Researcher: The target is a carbon storage regulator from Oscillibacter, possibly just one domain of it: MLCISMKPGEYFTVGGSTVVQLDRLTGDRVHLTVNAPREVPILRGAVLERSGGERPACVFDPPARPVRQLPWNGAKRAALADLRRTLEGMEDAPEVRILREKLDLIFSWPPEGGGE

The starting design is a 67-residue minibinder: SEEEKEELKELKELIKSLVKIMKLSEAEKKAALELIDDAESKDEAKSILVDALTAWLENVKKEKANS

Modelled complex:
């Protein structure tokens, strides 16, 4: 399996005679151009499946939504620690007290990937 | 699982309630609430909360530095 990262205007080939080019991105849409010999059928997956073809086994279900850059990583854990120290030093106001109490509840939940 | 989906829903509601009490602009609140609604994991929701808190506390620091 080949995994590639592309900028608009870049292309790759399949079988030497089929060219797939990334034209542009528009919001959450990717625009592709596929150029292939006449004898090579080109079908969108929805067209194939609607006309009775089987979904190829190598195709996985799409994410329920576009992938985002919202990682829960070491940088985010460090940021949380700094935020907690800052909240400790702030004047005792209703919203600050609520945040202090609820952050402990939220972030004491079991870690991702285990729950064990 | 059904329980995991319910837990995510409860966490999202809790985080949204915290964002609403933060001293953020209406635009910042709207953006954070929309991201929380779209979150598909507990870790995504937690990440959004940290970003909202960071934005709030950075605004406080900037106002003090500009005063």
């Amino acid at each position: 399996m080949l995994c590639i990262s592309m900028k608009p205007g870049e292309y790759f080939t399949v079988g030497g005679s089929t060219v797939v080019q990334l034209d542009r991105l528009t919001g959450d849409r990717v625009h592709l151009t596929v150029n292939a010999p006449r004898e090579v059928p080109i079908l969108r997956g929805a067209v194939l499946e609607r006309s009775g073809g089987e979904r190829p086994a190598c195709v996985f279900d799409p994410p329920a939504r576009p992938v985002r850059q919202l990682p829960w990583n070491g940088a985010k854990r460090a940021a949380l620690a700094d935020l907690r120290r800052t909240l400790e030093g702030m004047e005792d106001a209703p919203e600050v007290r609520i945040l202090r109490e609820k952050l402990d509840l939220i972030f004491s939940w079991p870690p991702e990937g285990g729950g064990e | 699982s059904e329980e995991e989906k319910e837990e995510l829903k409860e966490l999202k509601e809790l985080i949204k309630s915290l964002v609403k009490i933060m001293k953020l602009s209406e635009a910042e609140k709207k953006a954070a609430l929309e991201l929380i609604d779209d979150a598909e994991s507990k870790d995504e929701a937690k990440s959004i909360l940290v970003d909202a808190l960071t934005a709030w506390l950075e605004n406080v620091k900037k106002e003090k530095a500009n005063s």

Where does it sit?

Modeller: Its first and third helices lie against a largely helical, hydrophobic part of the target, which includes Leu80, Leu83, Leu99, Leu103, Ile106 and Phe107. The target's Lys76, Glu95 and Lys102 add charge, and Trp72 and Trp109 reach in from loops. All structures and outcomes here are predictions, with no binding measurements behind them. Each variant is compared with the reference, the best design so far, and every mutation is in the binder.

Researcher: What happens with p.Ile21Lys, p.Glu44Tyr and p.Lys46Glu?

Modeller: Predicted affinity falls. In the reference, Ile21 of the first helix packs against the target's Glu95 and Ile98, while in the third helix Lys46 rests on Phe107 and Glu44 grazes Leu70. The variant has no reliable pose. Adding charge at a packing position or reversing it at 46 could each be responsible.

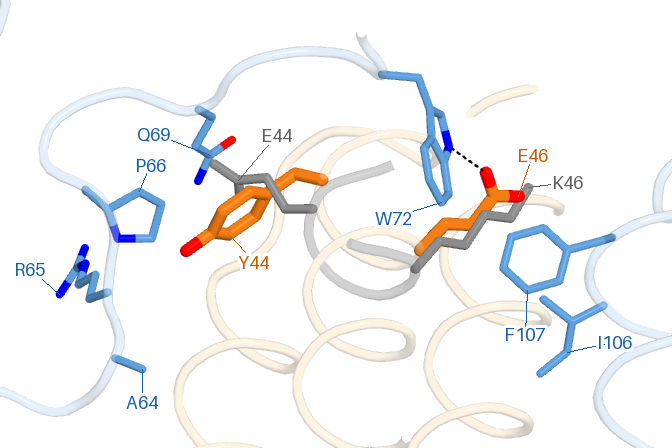
The p.Lys46Glu and p.Glu44Tyr sites near the target's Trp72, Ile106 and Phe107, with old side chains gray, new ones orange and target residues blue. These views use one predicted model apiece and draw its polar contacts as dashes; the text follows the consensus of the predictions, so the two can differ.

Researcher: And p.Asp38Tyr with p.Val50Glu?

Modeller: This is expected to be a much weaker binder, and its placement is uncertain. Asp38, in the second helix, only brushes the target's Arg65, but Val50 sits against Trp72 and Leu80. Burying a carboxylate on that hydrophobic surface is a likely cost, though the tyrosine may contribute.

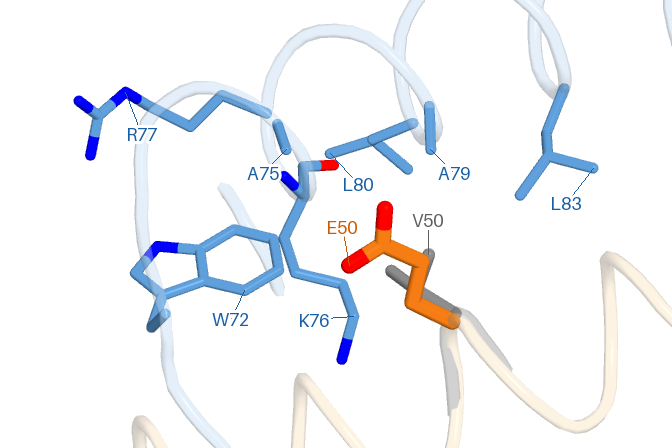
The p.Val50Glu variant laid onto the reference pose, near the target's Trp72, Lys76 and Leu80.

Researcher: How about p.Asp51Trp and p.Thr54Tyr, both in the third helix?

Modeller: They are predicted to be damaging. Asp51 forms a salt bridge with the target's Lys76, and Thr54 lightly touches Leu83. Tryptophan cannot make that bridge, and two large rings may crowd the interface, but the pose is too uncertain to tell.

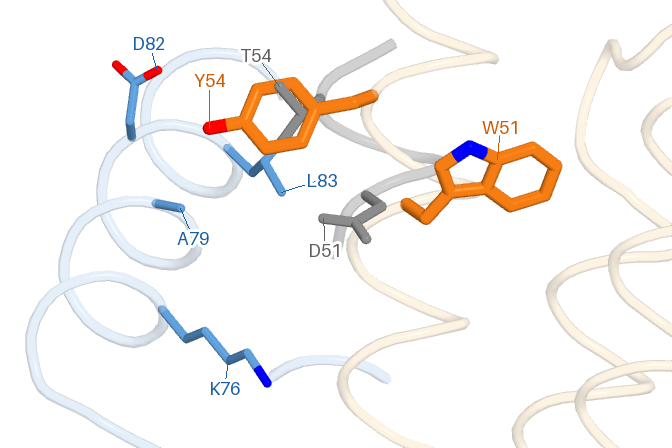
The p.Asp51Trp and p.Thr54Tyr sites beside the target's Lys76, Ala79 and Leu83.

Researcher: What do p.Leu14Arg and p.Leu35Phe do?

Modeller: Predicted affinity hardly changes, so the starting design remains the reference. In the first helix, Leu14 packs on the target's Lys102 and Ile106. Arginine keeps the Ile106 contact, presumably through its hydrocarbon stem, and the binder's Ile15 and Leu18 now reach Ile106 too. Position 35 has no lasting target contact either way.

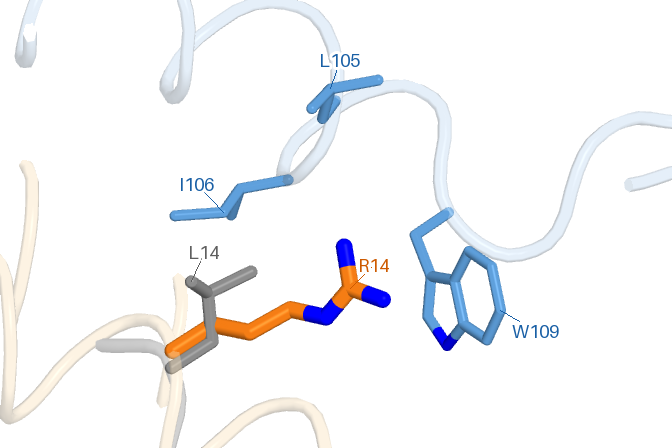
The p.Leu14Arg site, with the old binder laid onto the new pose, by the target's Leu105, Ile106 and Trp109.

Researcher: And p.Leu35Val with p.Asp38Asn?

Modeller: The pair is predicted to be tolerated, without gain. Position 35 still has no regular partner on the target, and asparagine gives up only Asp38's faint contact with the target's Arg65. Modest changes on this second helix seem to cost little.

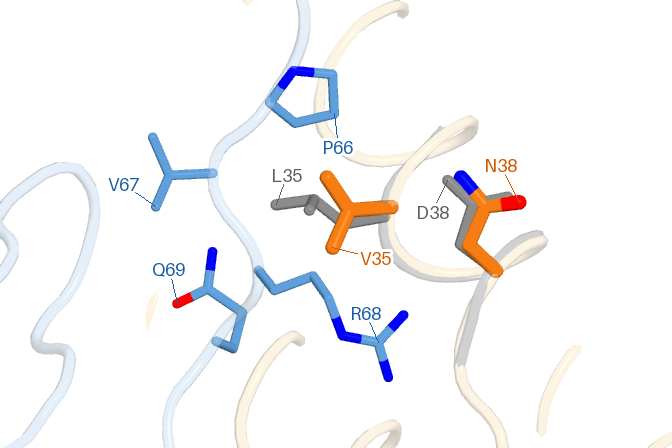
The p.Asp38Asn and p.Leu35Val sites, with the old binder laid onto the new pose, near the target's Pro66 to Gln69.

Researcher: What about p.Glu10Gln and p.Lys46Arg?

Modeller: Predicted affinity rises, and this becomes the reference. Glu10, in the first helix, has no steady contact, whereas neutral Gln10 packs on the target's Trp109. Arg46 keeps lysine's contact with Phe107, adds Trp72, and hydrogen bonds to the backbone of Ile106 and Trp109, as suits a group with several donors. The binder's Glu7 and Leu14 also engage Trp109, while its Leu49 leaves Phe107. A better hold on the Trp109 loop may explain the gain, but neither mutation is isolated.

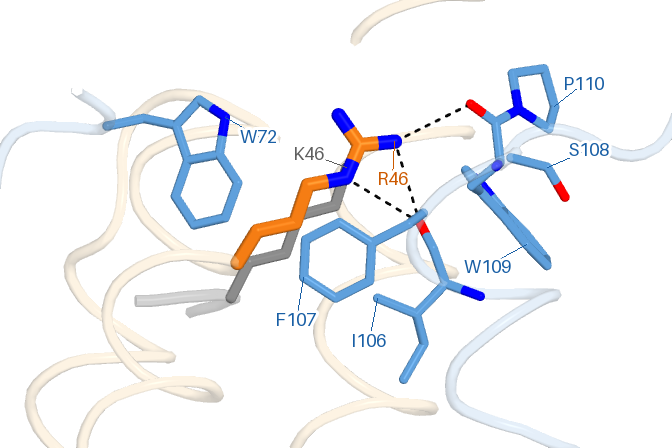
The p.Lys46Arg site among the target's Trp72, Ile106, Phe107 and Trp109.

Researcher: From there, what do p.Ile15Tyr and p.Asp38Trp give?

Modeller: Predicted affinity drops sharply, with no dependable pose. In this reference, Ile15 packs on the target's Ile106, and Asp38 makes a salt bridge with Arg65 and a backbone hydrogen bond to Arg68. Asparagine is tolerated at 38 in the starting design, so aromatic bulk at either position seems a likelier cause than lost charge.

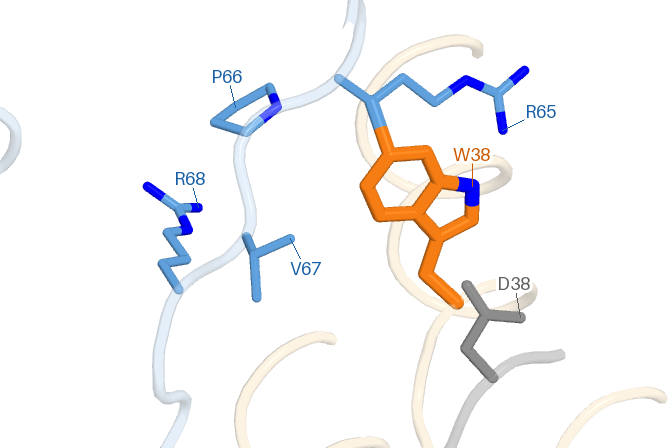
The p.Asp38Trp site near the target's Arg65, Pro66 and Arg68.

Researcher: And p.Leu14Met with p.Arg46Lys?

Modeller: Predicted affinity is about level, and the reference keeps Leu14 and Arg46. Methionine covers the same target residues as leucine: Leu105, Ile106 and Trp109. Lys46 holds Trp72 and Phe107 but lacks the backbone hydrogen bonds, while the binder's Leu49 and Val50 pick up Phe107. Those bonds therefore look dispensable, or packing compensates for them.

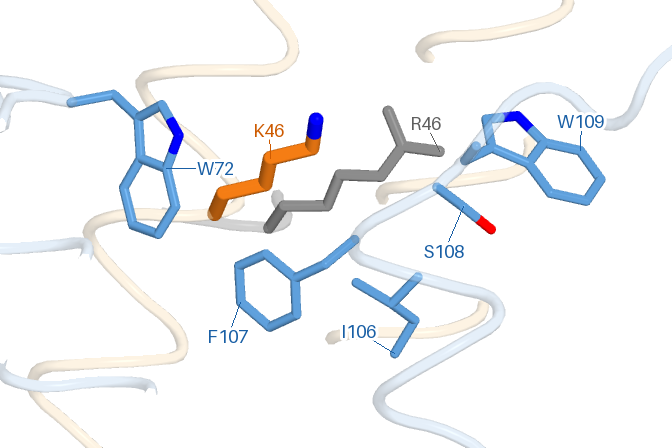
The p.Arg46Lys site beside the target's Trp72, Ile106, Phe107 and Trp109.

Researcher: How do p.Glu44Gln and p.Leu53Tyr fare?

Modeller: They are predicted to be severely damaging, and the binder cannot be placed with confidence. Glu44 merely skims the target's Arg68 and Leu70, whereas Leu53, in the third helix, packs between Leu83 and Leu99. I suspect the tyrosine, whose rigid ring and hydroxyl would have to fit among leucines.

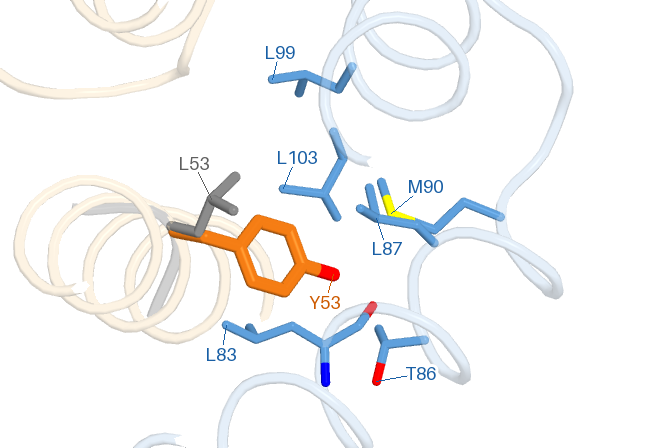
The p.Leu53Tyr variant laid onto the reference pose, among the target's Leu83, Leu87, Leu99 and Leu103.

Researcher: What about p.Leu18Ile, p.Glu44Asp and p.Ser47Asp?

Modeller: Predicted affinity is far lower, and the pose is unresolved. Leu18 of the first helix lies against the target's Leu99, Lys102 and Ile106, and Glu44 is peripheral. Ser47 hydrogen bonds to Lys76 and to the backbone of Leu70 and Pro71. Aspartate cannot donate hydrogen bonds as serine does, and isoleucine branches close to the backbone, so either might fit poorly.

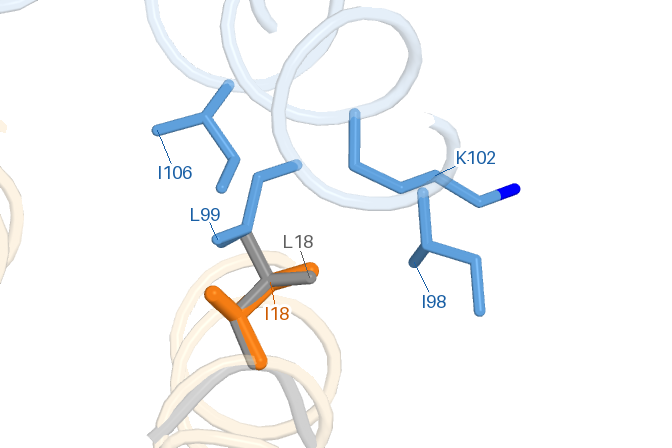
The p.Leu18Ile variant laid onto the reference pose, by the target's Leu99, Lys102 and Ile106.

Researcher: And p.Glu44Tyr, p.Leu49Met and p.Asp51Leu together?

Modeller: A weaker binder is expected. Tyr44 packs more fully on the target's Arg68 and Leu70, and Met49 touches Ile106 just as leucine does. Leu51 replaces the Lys76 salt bridge with a glancing contact to Leu70. The binder's Ser47 also loses its bond to Lys76, and its Val50 trades Leu80 and Leu83 for Phe107. The new packing apparently fails to repay these losses.

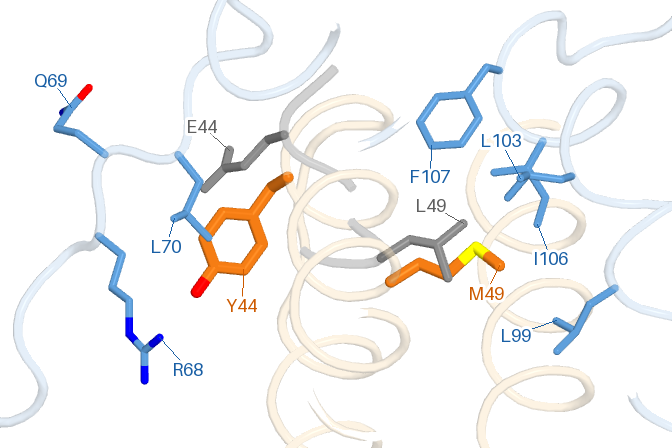
The p.Glu44Tyr and p.Leu49Met sites with the target's Arg68, Leu70, Ile106 and Phe107.

Researcher: What is the effect of p.Leu11Met, p.Ala31Phe and p.Leu53Trp?

Modeller: Predicted affinity is lower. Met11 retains the target's Ile106 and Trp109, and position 31 stays out of contact. Trp53 keeps Leu83 and exchanges Leu99 for Leu87 and Leu103. The binder's Glu7 lets go of Trp109 and Pro110, and its Leu18 of Ile106, although new contacts form elsewhere. The large ring may be nudging the first helix out of place.

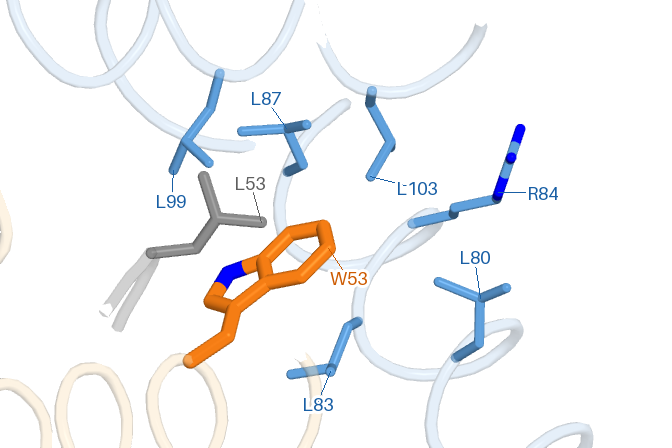
The p.Leu53Trp site among the target's Leu83, Leu87, Leu99 and Leu103.

Researcher: How about p.Leu14Ala, p.Asp43Tyr and p.Glu44Asp?

Modeller: Predicted affinity falls steeply, and no trustworthy pose emerges. Alanine is probably too short to cover the target's Leu105, Ile106 and Trp109, whereas the longer arginine and methionine are tolerated at 14. However, Asp43 rests on the target's Trp72, and its replacement or the shorter side chain at 44 could also be responsible.

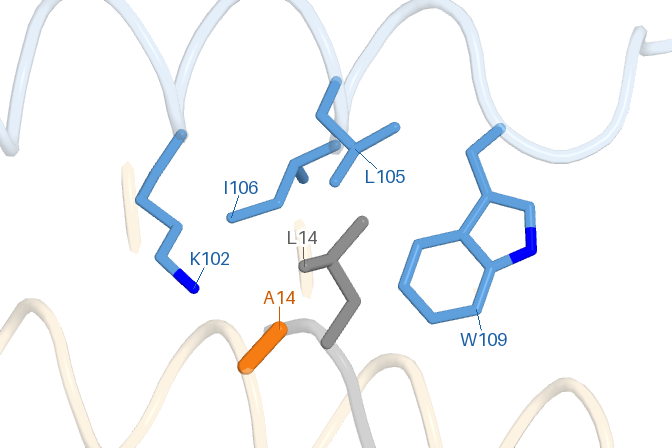
The p.Leu14Ala site facing the target's Leu105, Ile106 and Trp109.

Researcher: And p.Asp43Leu with p.Asp51Thr?

Modeller: The expected result is a far weaker binder, without a convincing pose. One aspartate touches the target's Trp72 and the other pairs with Lys76. Asp43 lies near the start of the third helix, where negative charge often stabilizes the fold, so the cost could involve the binder's own structure as well as the salt bridge.

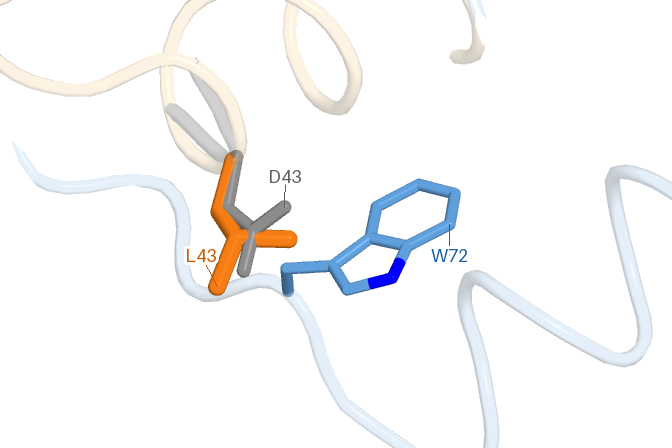
The p.Asp43Leu variant laid onto the reference pose, beside the target's Trp72.

Researcher: What follows from p.Glu40Met and p.Glu44Gln?

Modeller: Predicted affinity stays much the same, as does the choice of reference. Glu40, in a binder loop, loses its salt bridge with the target's Arg68, position 44 loses its faint contacts, and Asp38 parts from Arg65. These outlying interactions seem to be worth little. The tolerance of Gln44 also points to Tyr53 as the problem in their earlier pairing.

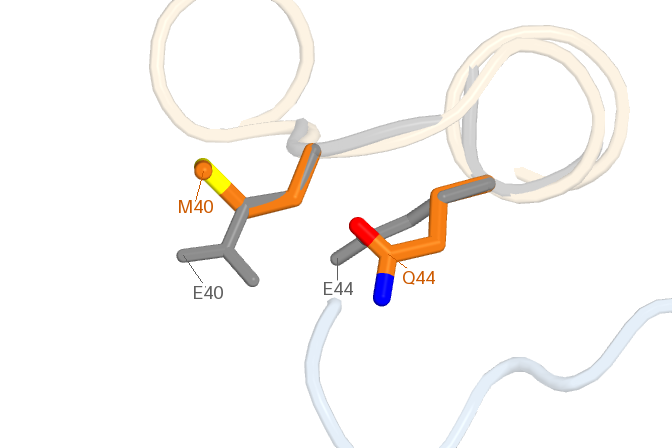
The p.Glu44Gln and p.Glu40Met sites, with the old binder laid onto the new pose and no target residue close enough to draw.

Researcher: And p.Ala31Thr with p.Glu34Asp?

Modeller: They are predicted to be neutral and are not carried forward. Both lie in the second helix, with no persistent target contact before or after. The bridge from Asp38 to the target's Arg65 again disappears without an evident penalty.

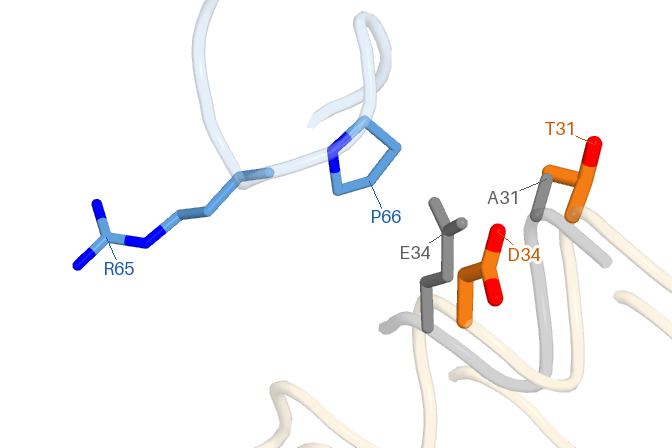
The p.Ala31Thr and p.Glu34Asp sites near the target's Arg65 and Pro66.

Researcher: What about p.Leu18Ala, p.Glu34Asp and p.Leu53Met?

Modeller: This combination is predicted to be advantageous and becomes the reference. Ala18 keeps only the target's Lys102, but the binder's Ser17 now hydrogen bonds to that lysine, and its Ile21 gains Leu99 and Lys102. Met53 holds Leu83 and swaps Leu99 for Leu103. Asp34 makes no steady contact and looks neutral in the previous variant, so the gain probably comes from the other two. A smaller residue at 18 may let the first helix settle closer, while flexible methionine may adapt to the leucines better than a ring does.

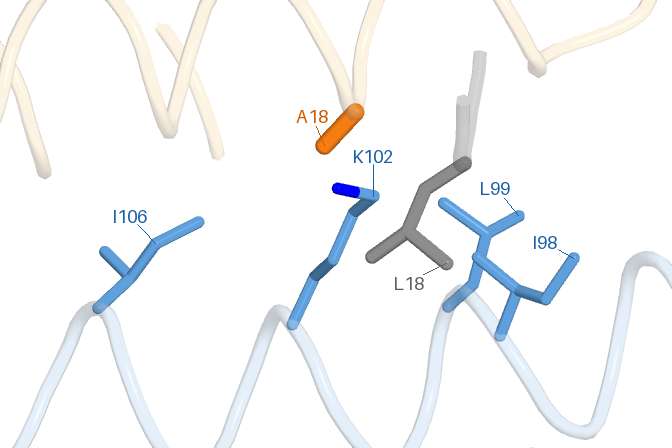
The p.Leu18Ala site by the target's Ile98, Leu99, Lys102 and Ile106.

Researcher: How do p.Ser47Trp and p.Leu49Phe compare with that?

Modeller: Predicted affinity is higher, making this the reference, and the pose shifts. Trp47 gives up serine's contact with the target's Leu70 and its hydrogen bond to Lys76, and packs across Trp72, Lys76 and Ala79. Phe49 reaches Leu103 and Phe107 as well as leucine's partner, Ile106. The binder's Val50 moves from Trp72 and Lys76 to Phe107, its Met53 gains Leu99, and its Trp56 gains Val96. Asp51 loses the Lys76 salt bridge, so broader hydrophobic packing appears to outweigh those polar contacts.

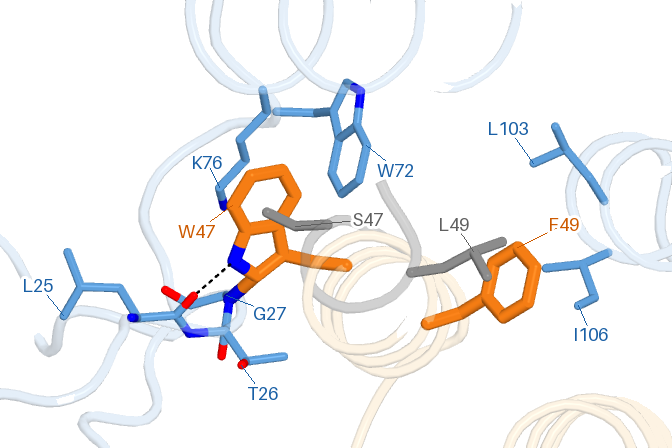
The p.Ser47Trp and p.Leu49Phe sites with the target's Trp72, Lys76, Leu103 and Ile106.

Researcher: And p.Ile21Val with p.Trp47Ser?

Modeller: Predicted affinity falls, so the reference stands. Val21 keeps the target's Glu95 and Leu99 but trades Lys102 for Ile98. Ser47 recovers the hydrogen bond to Lys76 while leaving Trp72 and Ala79, and the binder's Val50 slips back from Phe107. This fits a useful role for the tryptophan, although the smaller residue at 21 may share the blame.

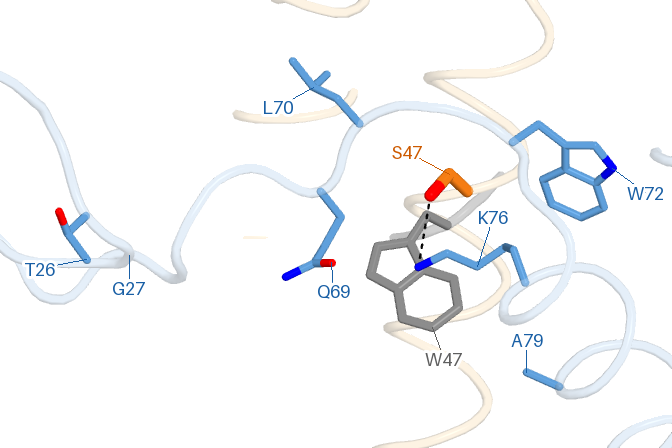
The p.Trp47Ser site near the target's Trp72, Lys76 and Ala79.

Researcher: Which design comes out best overall?

Modeller: The one carrying p.Glu10Gln, p.Leu18Ala, p.Glu34Asp, p.Lys46Arg, p.Ser47Trp, p.Leu49Phe and p.Leu53Met. Its predicted affinity is much higher than the starting design's, and its interface is modelled with confidence.

Its sequence is: SEEEKEELKQLKELIKSAVKIMKLSEAEKKAALDLIDDAESKDEARWIFVDAMTAWLENVKKEKANS

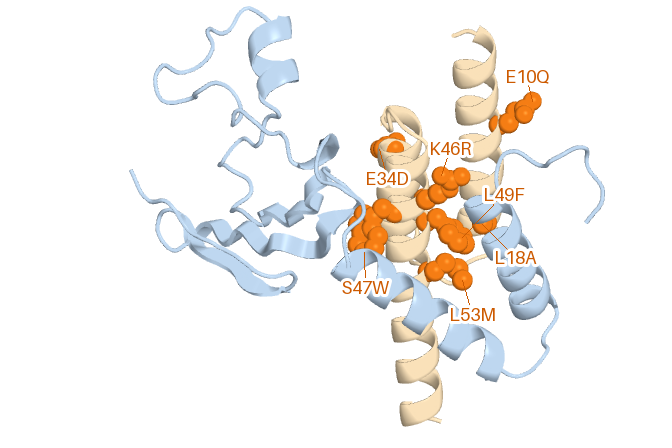
The whole final complex, with the target pale blue, the binder pale orange and side chains that differ from the start as orange spheres.

Researcher: So what does this target want from a binder?

Modeller: The predictions favor close hydrophobic packing from two helices. On the binder's third helix, that means aromatic Trp47 over the target's Trp72, Lys76 and Ala79, and Phe49 against Leu103, Ile106 and Phe107. Small, nonpolar Val50 and flexible Met53 continue the surface along the target's leucines, with Trp56 and Leu57 extending it to Met90. Position 46 suits arginine or lysine beside the target's Phe107.

On the first helix, they favor Gln10 against the target's Trp109, and long or bulky aliphatic side chains at 11, 14 and 15 around Ile106. A small residue at 18 goes with Ser17 and Ile21 engaging the target's Lys102.

They argue against negative charge at binder positions 46, 47 and 50, aromatic rings at 15, 38 and 53, alanine at 14, and replacing Asp43 or Asp51, though each warning comes from combined mutations. Salt bridges to the target's Arg65 and Arg68 appear to add little, and even the one to Lys76 can be given up when the packing improves.